Client: What is the target, and where does the binder sit?

Consultant: It is a CPCC family cysteine-rich protein from Bacillales, possibly a single domain of it. The binder, a nanobody, is modelled on a site made mostly of loops.

Client: The target sequence is: MQREKCPCCGFPTLDERGGYDICELCNWEDDGQDDLYADEVWGGPNGDYSLTEARRNFNKHLIMYRDNINILSQTDKKLKPKRS

The starting nanobody is: QVQLQESGGGLVQAGGSLRLSCAVSGSISSIYSTGWYRQAPGKQREFVASILKSGRAFYRDSVKGRFTISRDNAKNTVYLQMNSLKPEDTAVYYCNALERDDYDYYYVRLYWGQGTQVTVSS

The two are predicted to dock like this:
């Protein structure tokens, strides 16, 4: 069974494109963004991140988020689980 | 908190083998992935390999078939077996781990080790 490639990290971590699966490697939640619209911020489950920025962040440190997000997560700031 | 300790780096001749180890300690139940990155002088850090909690492994194309990532759950240690080493594999190798709750995906943390030098001579 061939899984689909995550548009952020390029590895086959998704069951389908555009299905809002969360990539288990880079944490991108796939809203269907692709190269054509990669510079846009769509504002959904990926917040203020464009696909272009998420790709850059993965290449630097393994996850779609900006460098400082790990520090904020360590300071007892917890985000609520996302509910649809 | 999670702590990572690398070991196993060194000097090896081209064609040789090394095995890197990354001992993972602390609150490890939430670790979702453990992997290896490398950085050669004057270059950006690059992904080498990762192994997920499920046991699935991913490799950079240039090392696929030569490197194998594995995990010993009893020892909480992740290994990178590096075979058929080439001079271009020379770099500082960093272990990393991603902590993420199974149902609270916003609880995400990334941990790095201090790095271990791998030098491959011709």
């Amino acid at each position: 069974m061939q899984r689909e490639k995550c548009p952020c990290c390029g590895f086959p971590t998704l069951d389908e494109r555009g299905g809002y699966d969360i990539c288990e490697l880079c944490n991108w939640e796939d809203d269907g963004q692709d190269d054509l619209y990669a510079d846009e911020v769509w504002g959904g489950p990926n917040g203020d991140y464009s696909l272009t920025e998420a790709r850059r962040n993965f290449n630097k440190h393994l996850i779609m988020y900006r460098d400082n997000i790990n520090i904020l997560s360590q300071t007892d700031k917890k985000l609520k689980p996302k509910r649809s | 908190q999670v702590q990572l300790q690398e070991s196993g780096g060194g000097l090896v001749q081209a064609g040789g083998s090394l095995r890197l180890s990354c001992a993972v300690s602390g609150s490890i139940s939430s670790i979702y992935s453990t992997g290896w990155y490398r950085q050669a002088p004057g270059k950006q850090r690059e992904f080498v390999a990762s192994i997920l909690k499920s046991g699935r492994a991913f490799y950079r194309d240039s090392v696929k078939g030569r490197f194998t990532i594995s995990r010993d759950n009893a020892k909480n240690t992740v290994y990178l077996q590096m075979n058929s080493l080439k001079p271009e594999d020379t770099a500082v190798y960093y272990c990393n781990a991603l902590e993420r709750d199974d149902y609270d995906y916003y609880y995400v943390r990334l941990y790095w080790g201090q790095g271990t030098q791998v030098t491959v001579s011709s």

Consultant: Structures and binding effects alike are computed, not measured. Numbering runs sequentially along each chain, without an antibody scheme. Every edit is made to the incumbent, the best binder so far.

Client: The first mutant has p.Tyr103Asp, p.Asp104Tyr and p.Tyr106Lys, at CDR3 positions without steady target contacts. Is that enhancing, neutral or detrimental?

Consultant: Enhancing, by prediction, so it becomes the incumbent. Lys106 hydrogen-bonds to the backbone of target Pro45, Tyr104 rests against target Lys80, and Asp103 stays free. Either new contact could contribute.

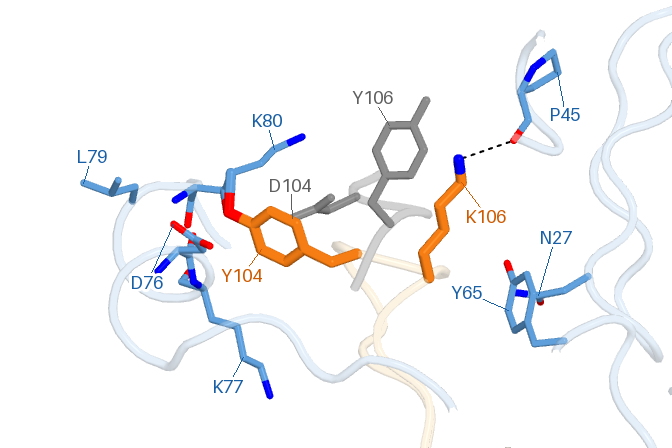
Edits p.Tyr106Lys and p.Asp104Tyr near target Pro45 and Lys80, with old side chains gray, new ones orange and target residues blue. In every panel, a dashed line is a polar contact in that particular model; some don't hold up in repeat predictions, and the text doesn't count them.

Client: Take p.Phe58Arg and p.Tyr105Phe. In CDR2, Phe58 covers target Phe11, Thr13, Glu24 and Leu25; Tyr105 touches target Ile22 and hydrogen-bonds to Asn27 and Glu29. Is affinity intact?

Consultant: No, predicted affinity drops sharply, and no reliable pose emerges. Arginine puts charge on a partly nonpolar patch, while phenylalanine lacks tyrosine's hydroxyl; either might hurt.

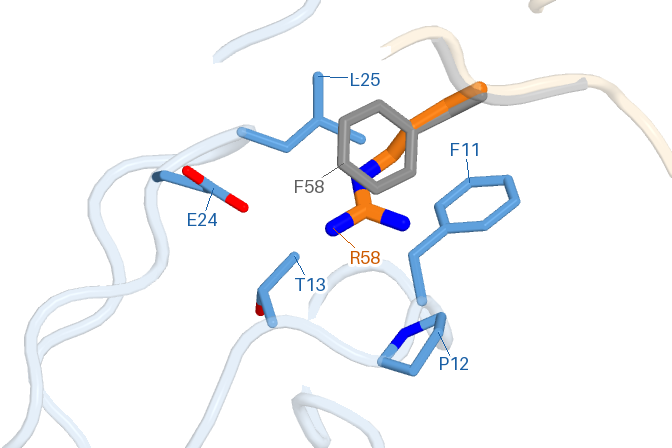
Edit p.Phe58Arg, overlaid on the earlier pose, near target Phe11, Thr13 and Leu25.

Client: How does affinity change with p.Tyr59Lys, p.Leu98Phe and p.Asp103Tyr? Tyr59 grazes target Phe11, Leu98 in CDR3 meets target Ile63, and Asp103 has no steady partner.

Consultant: Predicted affinity falls steeply, leaving the binder's placement uncertain. Phenylalanine may be too bulky for leucine's space, though its effect isn't isolated.

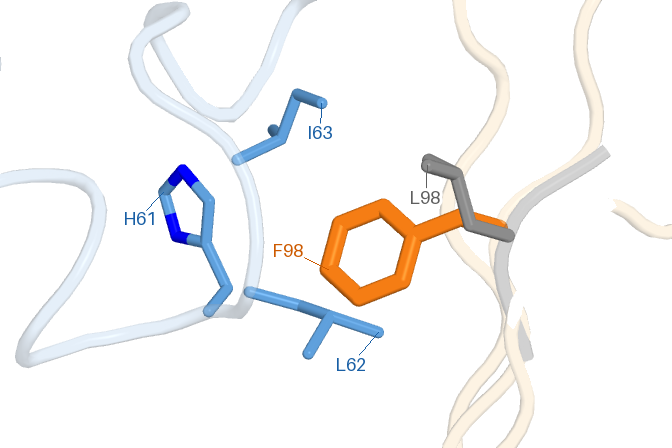
Edit p.Leu98Phe, overlaid on the earlier pose, near target Leu62 and Ile63.

Client: How would you classify p.Asp102Glu, p.Tyr104Met and p.Leu110Arg in CDR3? Asp102 is unengaged, Tyr104 touches target Lys80, and Leu110 lies against target His61.

Consultant: Strongly detrimental in the prediction, with no dependable pose. One suspect is arginine, whose charge would be costly to bury where leucine sits.

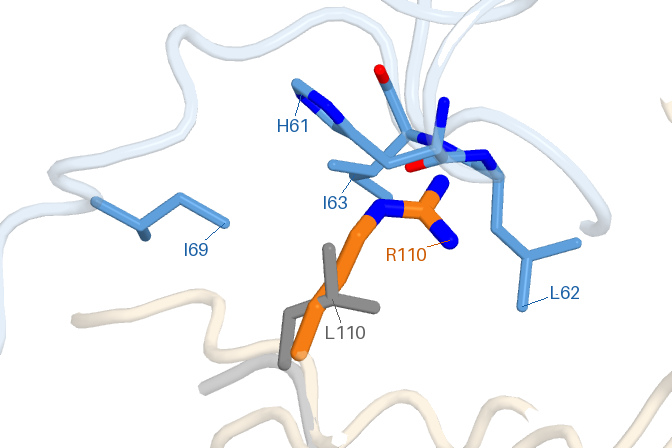
Edit p.Leu110Arg, overlaid on the earlier pose, near target His61 and Leu62.

Client: Does affinity survive p.Arg56Asp, p.Tyr59His and p.Leu98Phe? Arg56 in CDR2 salt-bridges target Glu24 and bonds to Pro12's backbone, but sits near positively charged target Arg3. The other two meet target Phe11, lightly, and Ile63.

Consultant: No, predicted affinity plunges, and the pose is unresolved. Aspartate could repel target Glu24, and Phe98 again accompanies a large loss.

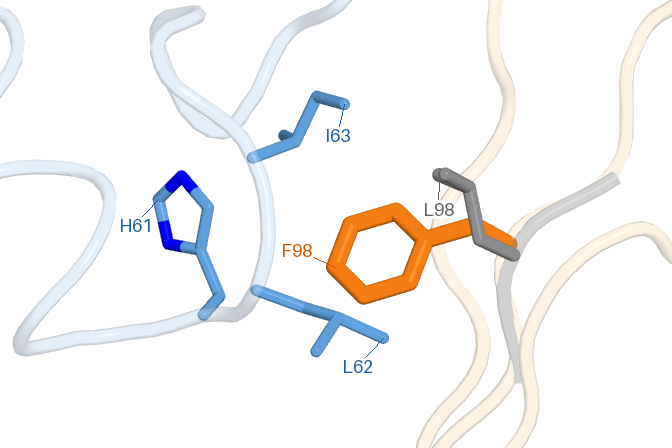
Edit p.Leu98Phe, overlaid on the earlier pose, beside target His61 and Ile63.

Client: Describe the effect of p.Tyr32Phe and p.Tyr105Phe. Tyr32 in CDR1 hydrogen-bonds to target Glu24's backbone, and Tyr105 to target Asn27 and Glu29.

Consultant: Predicted affinity falls. The pose shifts, Phe32 disengages, Phe105 moves to target Lys80, and Lys106 loses target Pro45. Only two hydroxyls are removed, so at least one probably helps position this incumbent.

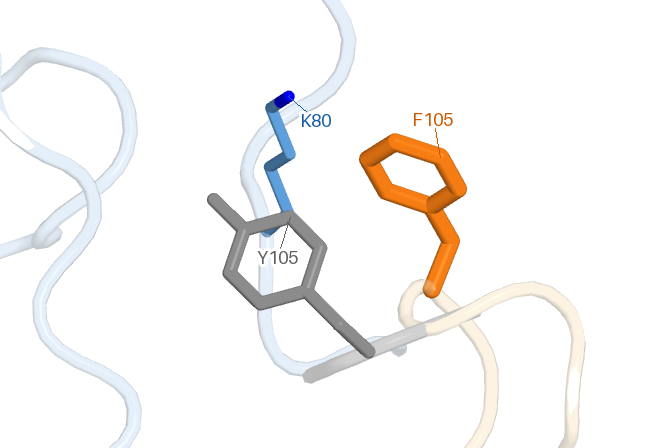
Edit p.Tyr105Phe near target Lys80, with the old binder overlaid on the new pose.

Client: In p.Tyr32Leu with p.Arg56Gln, both original residues bond to target Glu24. Enhancing, neutral or detrimental?

Consultant: Detrimental, as modelled. Leu32 finds no steady partner, Gln56 only brushes target Arg3 and Pro12, and Tyr105 loses its hydrogen bonds. Releasing both holds on Glu24 may loosen CDR3 too.

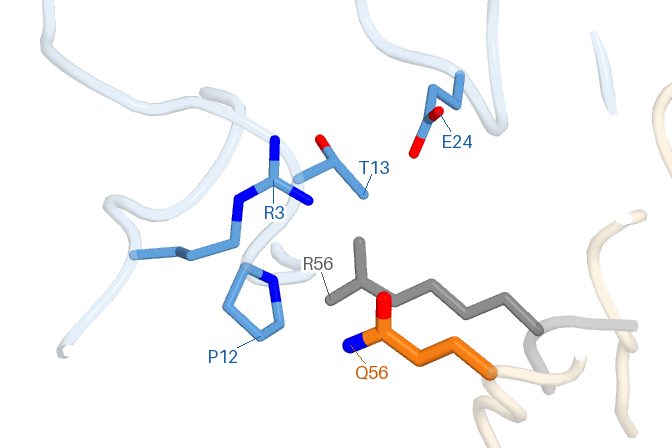
Edit p.Arg56Gln near target Arg3, Pro12 and Glu24.

Client: Do p.Leu52Phe, p.Arg100Pro and p.Tyr104Trp preserve affinity? Leu52 in CDR2 leans on target Glu24, Arg100 in CDR3 hydrogen-bonds to target Asn27, and Tyr104 meets target Lys80.

Consultant: No, expected affinity drops greatly, with no trustworthy pose. Proline cannot supply arginine's hydrogen bond and constrains the backbone; the larger rings might also crowd the interface.

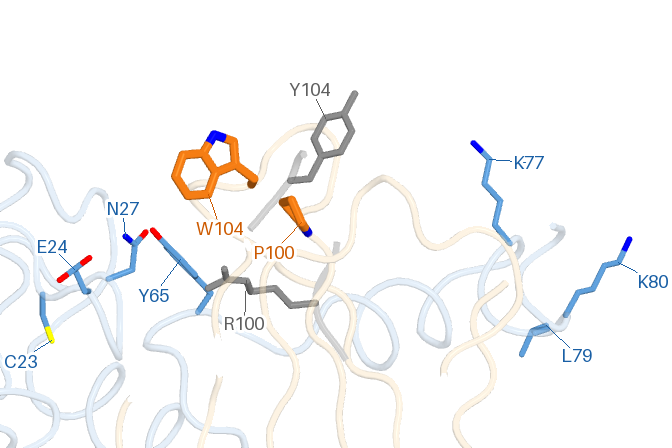
Edits p.Tyr104Trp and p.Arg100Pro near target Asn27 and Lys80.

Client: What follows from p.Leu52Ile, p.Arg100Ser and p.Tyr107Asn? The originals contact target Glu24, Asn27 and Lys77, respectively.

Consultant: Predicted affinity falls a long way, and the binder cannot be placed reliably. Serine probably lacks arginine's reach, though altered packing at the other positions could matter.

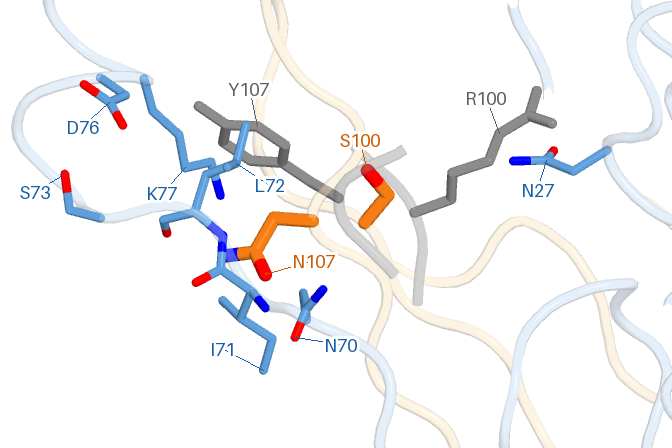
Edits p.Tyr107Asn and p.Arg100Ser, overlaid on the earlier pose, near target Asn27 and Lys77.

Client: Classify p.Tyr32Val, p.Phe58Leu and p.Tyr107Arg. These positions meet the target at Glu24, the Phe11 patch and Lys77.

Consultant: Detrimental to predicted affinity. In a shifted pose, Val32 grazes target Glu24, Leu58 contacts only target Pro12, and Arg107 is unengaged. Framework Tyr37 also loses contacts, so the damage appears distributed.

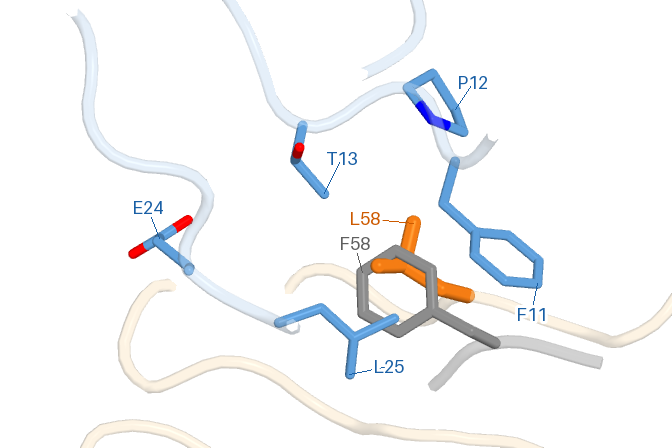
Edit p.Phe58Leu near target Phe11, Pro12 and Thr13.

Client: Is affinity intact after p.Tyr32Asp and p.Leu52Tyr, where both originals lie against target Glu24?

Consultant: No, computed affinity drops heavily, without a convincing pose. An acid beside that glutamate may be repelled, and tyrosine may overfill leucine's space.

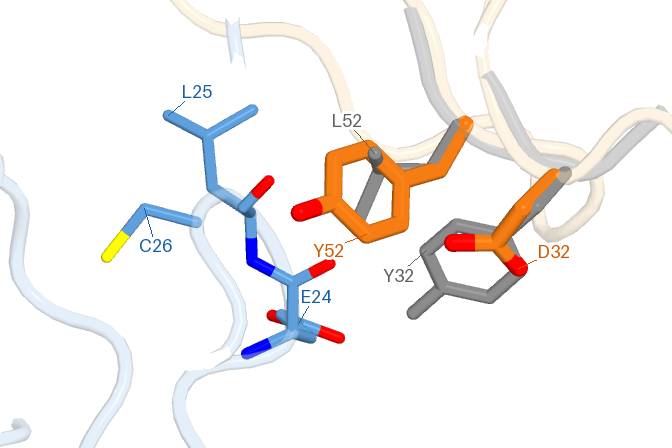
Edits p.Leu52Tyr and p.Tyr32Asp, overlaid on the earlier pose, near target Glu24 and Leu25.

Client: Describe the change from p.Leu52His, p.Arg56Met and p.Phe58Ser. All three originals touch target Glu24, and Phe58 also covers the Phe11 patch.

Consultant: Predicted affinity falls markedly, and no pose is secure. Serine plausibly leaves that patch uncovered, but the three CDR2 edits cannot be separated.

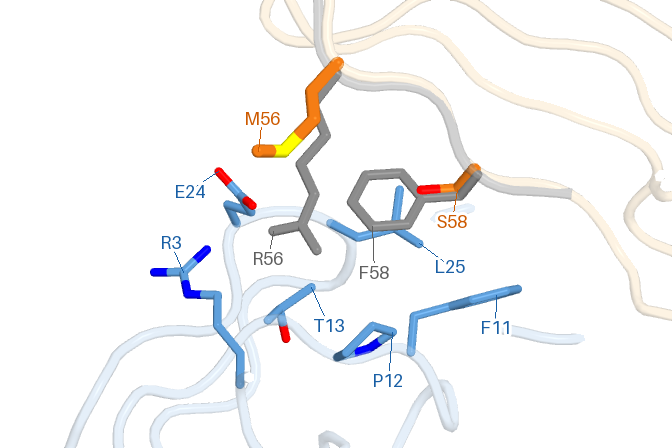
Edits p.Phe58Ser and p.Arg56Met, overlaid on the earlier pose, near target Phe11 and Glu24.

Client: Consider p.Tyr32Asn, p.Arg56Ala and p.Tyr105Val. Tyr32 and Arg56 bond to target Glu24, while Tyr105 engages target Ile22, Asn27 and Glu29. Enhancing, neutral or detrimental?

Consultant: Strongly enhancing, by prediction; this is the new incumbent. The pose shifts, but Asn32 keeps the bond to target Glu24's backbone, and Val105's backbone still bonds to target Asn27. Ala56 is unengaged, while Arg100 gains a bond to target Glu24's backbone. Removing charge near target Arg3 may help, or smaller side chains may allow better seating. Arg56's salt bridge is evidently dispensable in this combination.

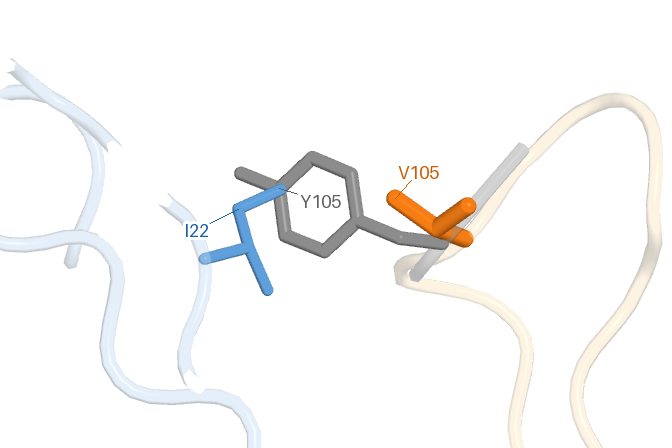
Edit p.Tyr105Val near target Ile22, with the old binder overlaid on the new pose.

Client: Does affinity withstand p.Ser33Ala, p.Lys106Tyr and p.Tyr107Val? Ser33 skims target Leu62, Lys106 now salt-bridges target Glu29 besides bonding to Pro45, and Tyr107 lies on target Lys80 and Pro81.

Consultant: No, predicted affinity drops sharply. The pose moves, and Ala33 and Val107 make only glancing contacts. Tyr106 touches target Lys80 and hydrogen-bonds to Glu29, perhaps a poor substitute for lysine's charge pairing.

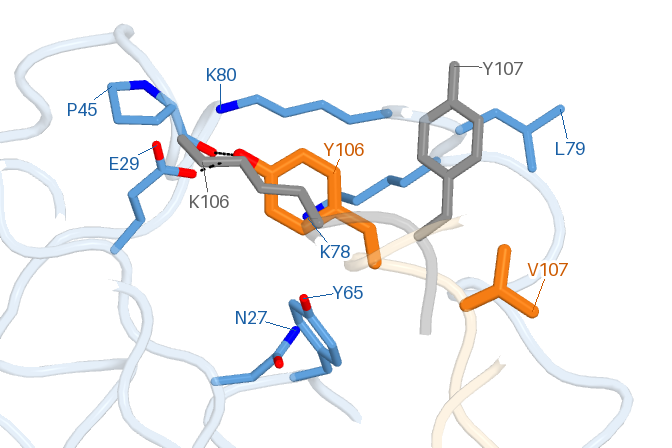
Edits p.Lys106Tyr and p.Tyr107Val near target Glu29, Pro45 and Lys80.

Client: What happens with p.Phe58Ile, p.Arg109Gln and p.Tyr111Trp? Phe58 spans target Phe11, Pro12 and Thr13, Arg109 meets target Thr75, and Tyr111 is free.

Consultant: Predicted affinity falls steeply. Ile58 loses target Thr13, Gln109 meets target Ile69, and Trp111 stays free. The pose shifts and Tyr37 loses its hydrogen bonds to the target backbone, suggesting that a flat ring at binder position 58 may help seat the framework.

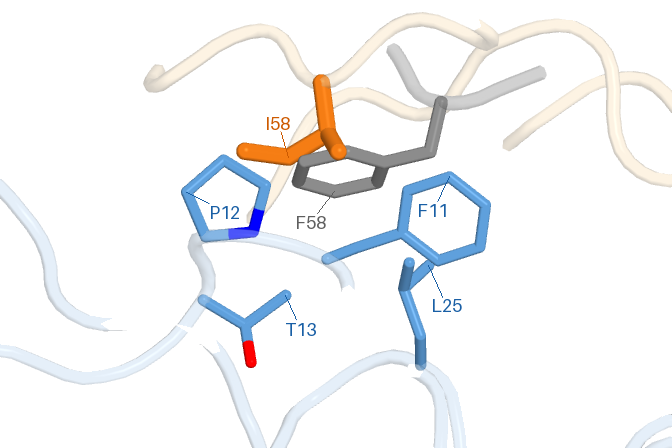
Edit p.Phe58Ile near target Phe11, Pro12 and Thr13.

Client: Classify p.Asp103Ser, p.Val108Ile and p.Tyr111Phe. Asp103 now salt-bridges target Arg83, Val108 nestles against target Ile63 and Tyr65, and Tyr111 has no steady partner.

Consultant: Strongly detrimental, as computed. Ile108 adds contacts with target Ile69 and Ile71, but Ser103 and Phe111 make none. In the shifted pose, Arg100 loses target Asn27 and Asp101 loses a salt bridge to target Lys80. Those polar losses may outweigh the extra packing.

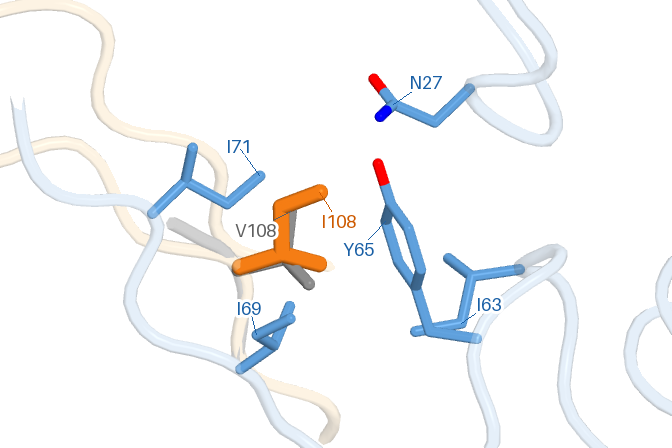
Edit p.Val108Ile near target Ile63, Tyr65 and Ile71, with the old binder overlaid on the new pose.

Client: Do p.Asp103Tyr and p.Arg109Lys leave affinity unchanged? Asp103 pairs with target Arg83, and Arg109 touches target Thr75.

Consultant: No, predicted affinity actually increases, making this the incumbent. Lys109 rests on target Ile69, Val108 gains target Asn27, and Tyr103 merely brushes target Pro81. With a salt bridge lost, the contacts don't clearly explain the gain.

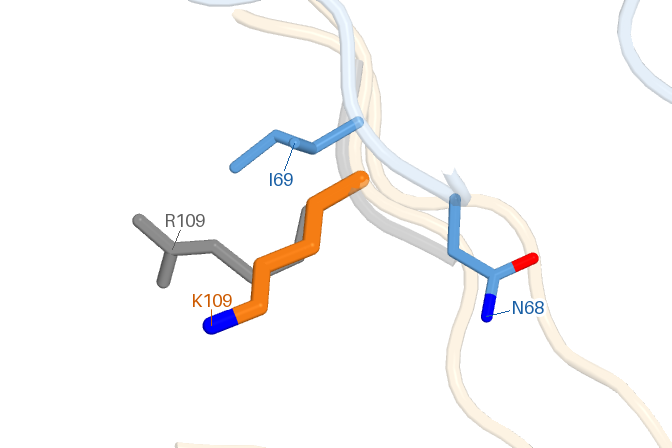
Edit p.Arg109Lys near target Asn68 and Ile69, with the old binder overlaid on the new pose.

Client: Describe the effect of p.Tyr59Phe, p.Leu98Asp and p.Tyr104Leu. The tyrosines graze target Phe11 and Pro81, respectively, and Leu98 sits against target Ile63.

Consultant: Predicted affinity falls. Phe59 still grazes target Phe11, Leu104 reaches target Asp76 and Lys80, and Asp98 meets target Leu62. Placing a carboxylate against that nonpolar stretch is a likely cost.

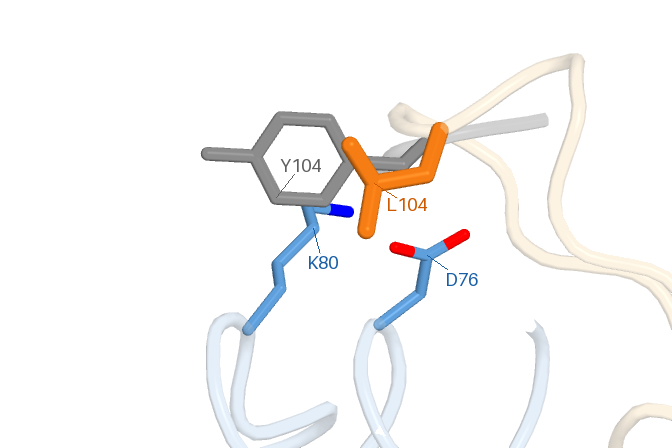
Edit p.Tyr104Leu near target Asp76 and Lys80, with the old binder overlaid on the new pose.

Client: Are p.Leu52Arg and p.Tyr107Trp enhancing, neutral or detrimental? Leu52 touches target Glu24, and Tyr107 now meets target Ile71 and Asp76.

Consultant: Severely detrimental in the prediction, with no reliable pose. Arginine could in principle pair with that glutamate, but either larger side chain may fail to fit.

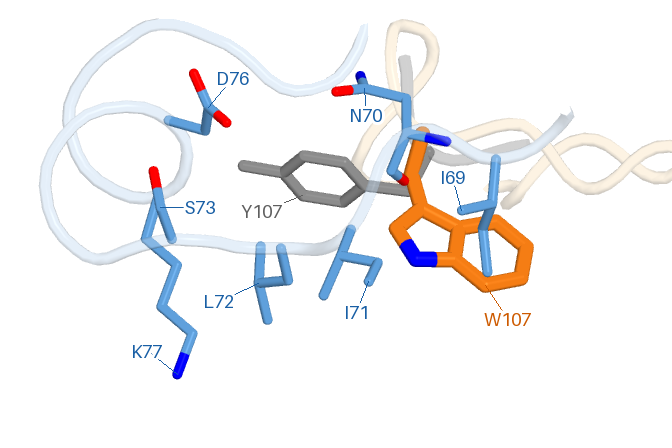
Edit p.Tyr107Trp, overlaid on the earlier pose, near target Ile71 and Asp76.

Client: Which design is best overall?

Consultant: The incumbent, predicted to bind far better than the start: QVQLQESGGGLVQAGGSLRLSCAVSGSISSINSTGWYRQAPGKQREFVASILKSGAAFYRDSVKGRFTISRDNAKNTVYLQMNSLKPEDTAVYYCNALERDDYYVKYVKLYWGQGTQVTVSS

It carries p.Tyr32Asn, p.Arg56Ala, p.Asp104Tyr, p.Tyr105Val, p.Tyr106Lys and p.Arg109Lys, with position 103 back to tyrosine. Its interface is confidently modelled.

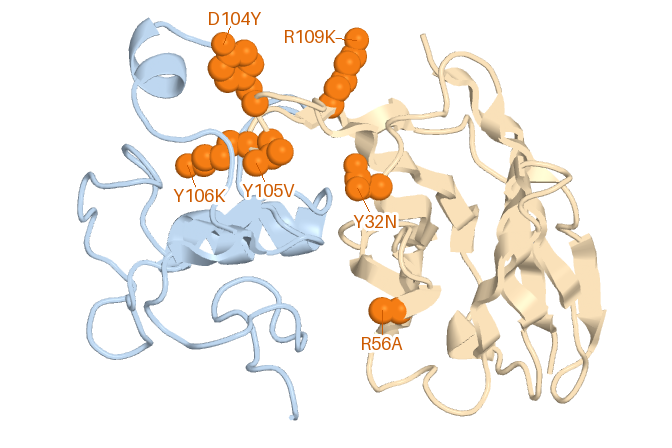
The final complex, with the target pale blue, the binder pale orange and side chains that differ from the start as orange spheres.

Client: What does this target want from a binder?

Consultant: The predictions favor aromatic and aliphatic cover for its nonpolar patches. Binder Phe58 spans target Phe11 to Thr13, and Leu98 and Val108 meet target Ile63. Framework Tyr37, Phe47 and Trp112, together with Leu110, gather around target His61 and Leu62.

They also favor long, positive hydrogen-bond donors in CDR3: Arg100 for target Asn27 and Glu24's backbone, and Lys106 for target Glu29 and Pro45's backbone. The backbones of Val108 and Leu110 pair with those of target Asn70 and Asn68. Small residues at binder positions 56 and 105 do well alongside neutral, polar Asn32, although its hydrogen bond isn't steady in the final model.

They favor keeping binder Leu52, Phe58, Arg100 and Tyr107, and avoiding charge or extra bulk at 98, charge at 110, and nonpolar or acidic residues at 32. Every mutant combines edits, so each of these preferences remains an inference.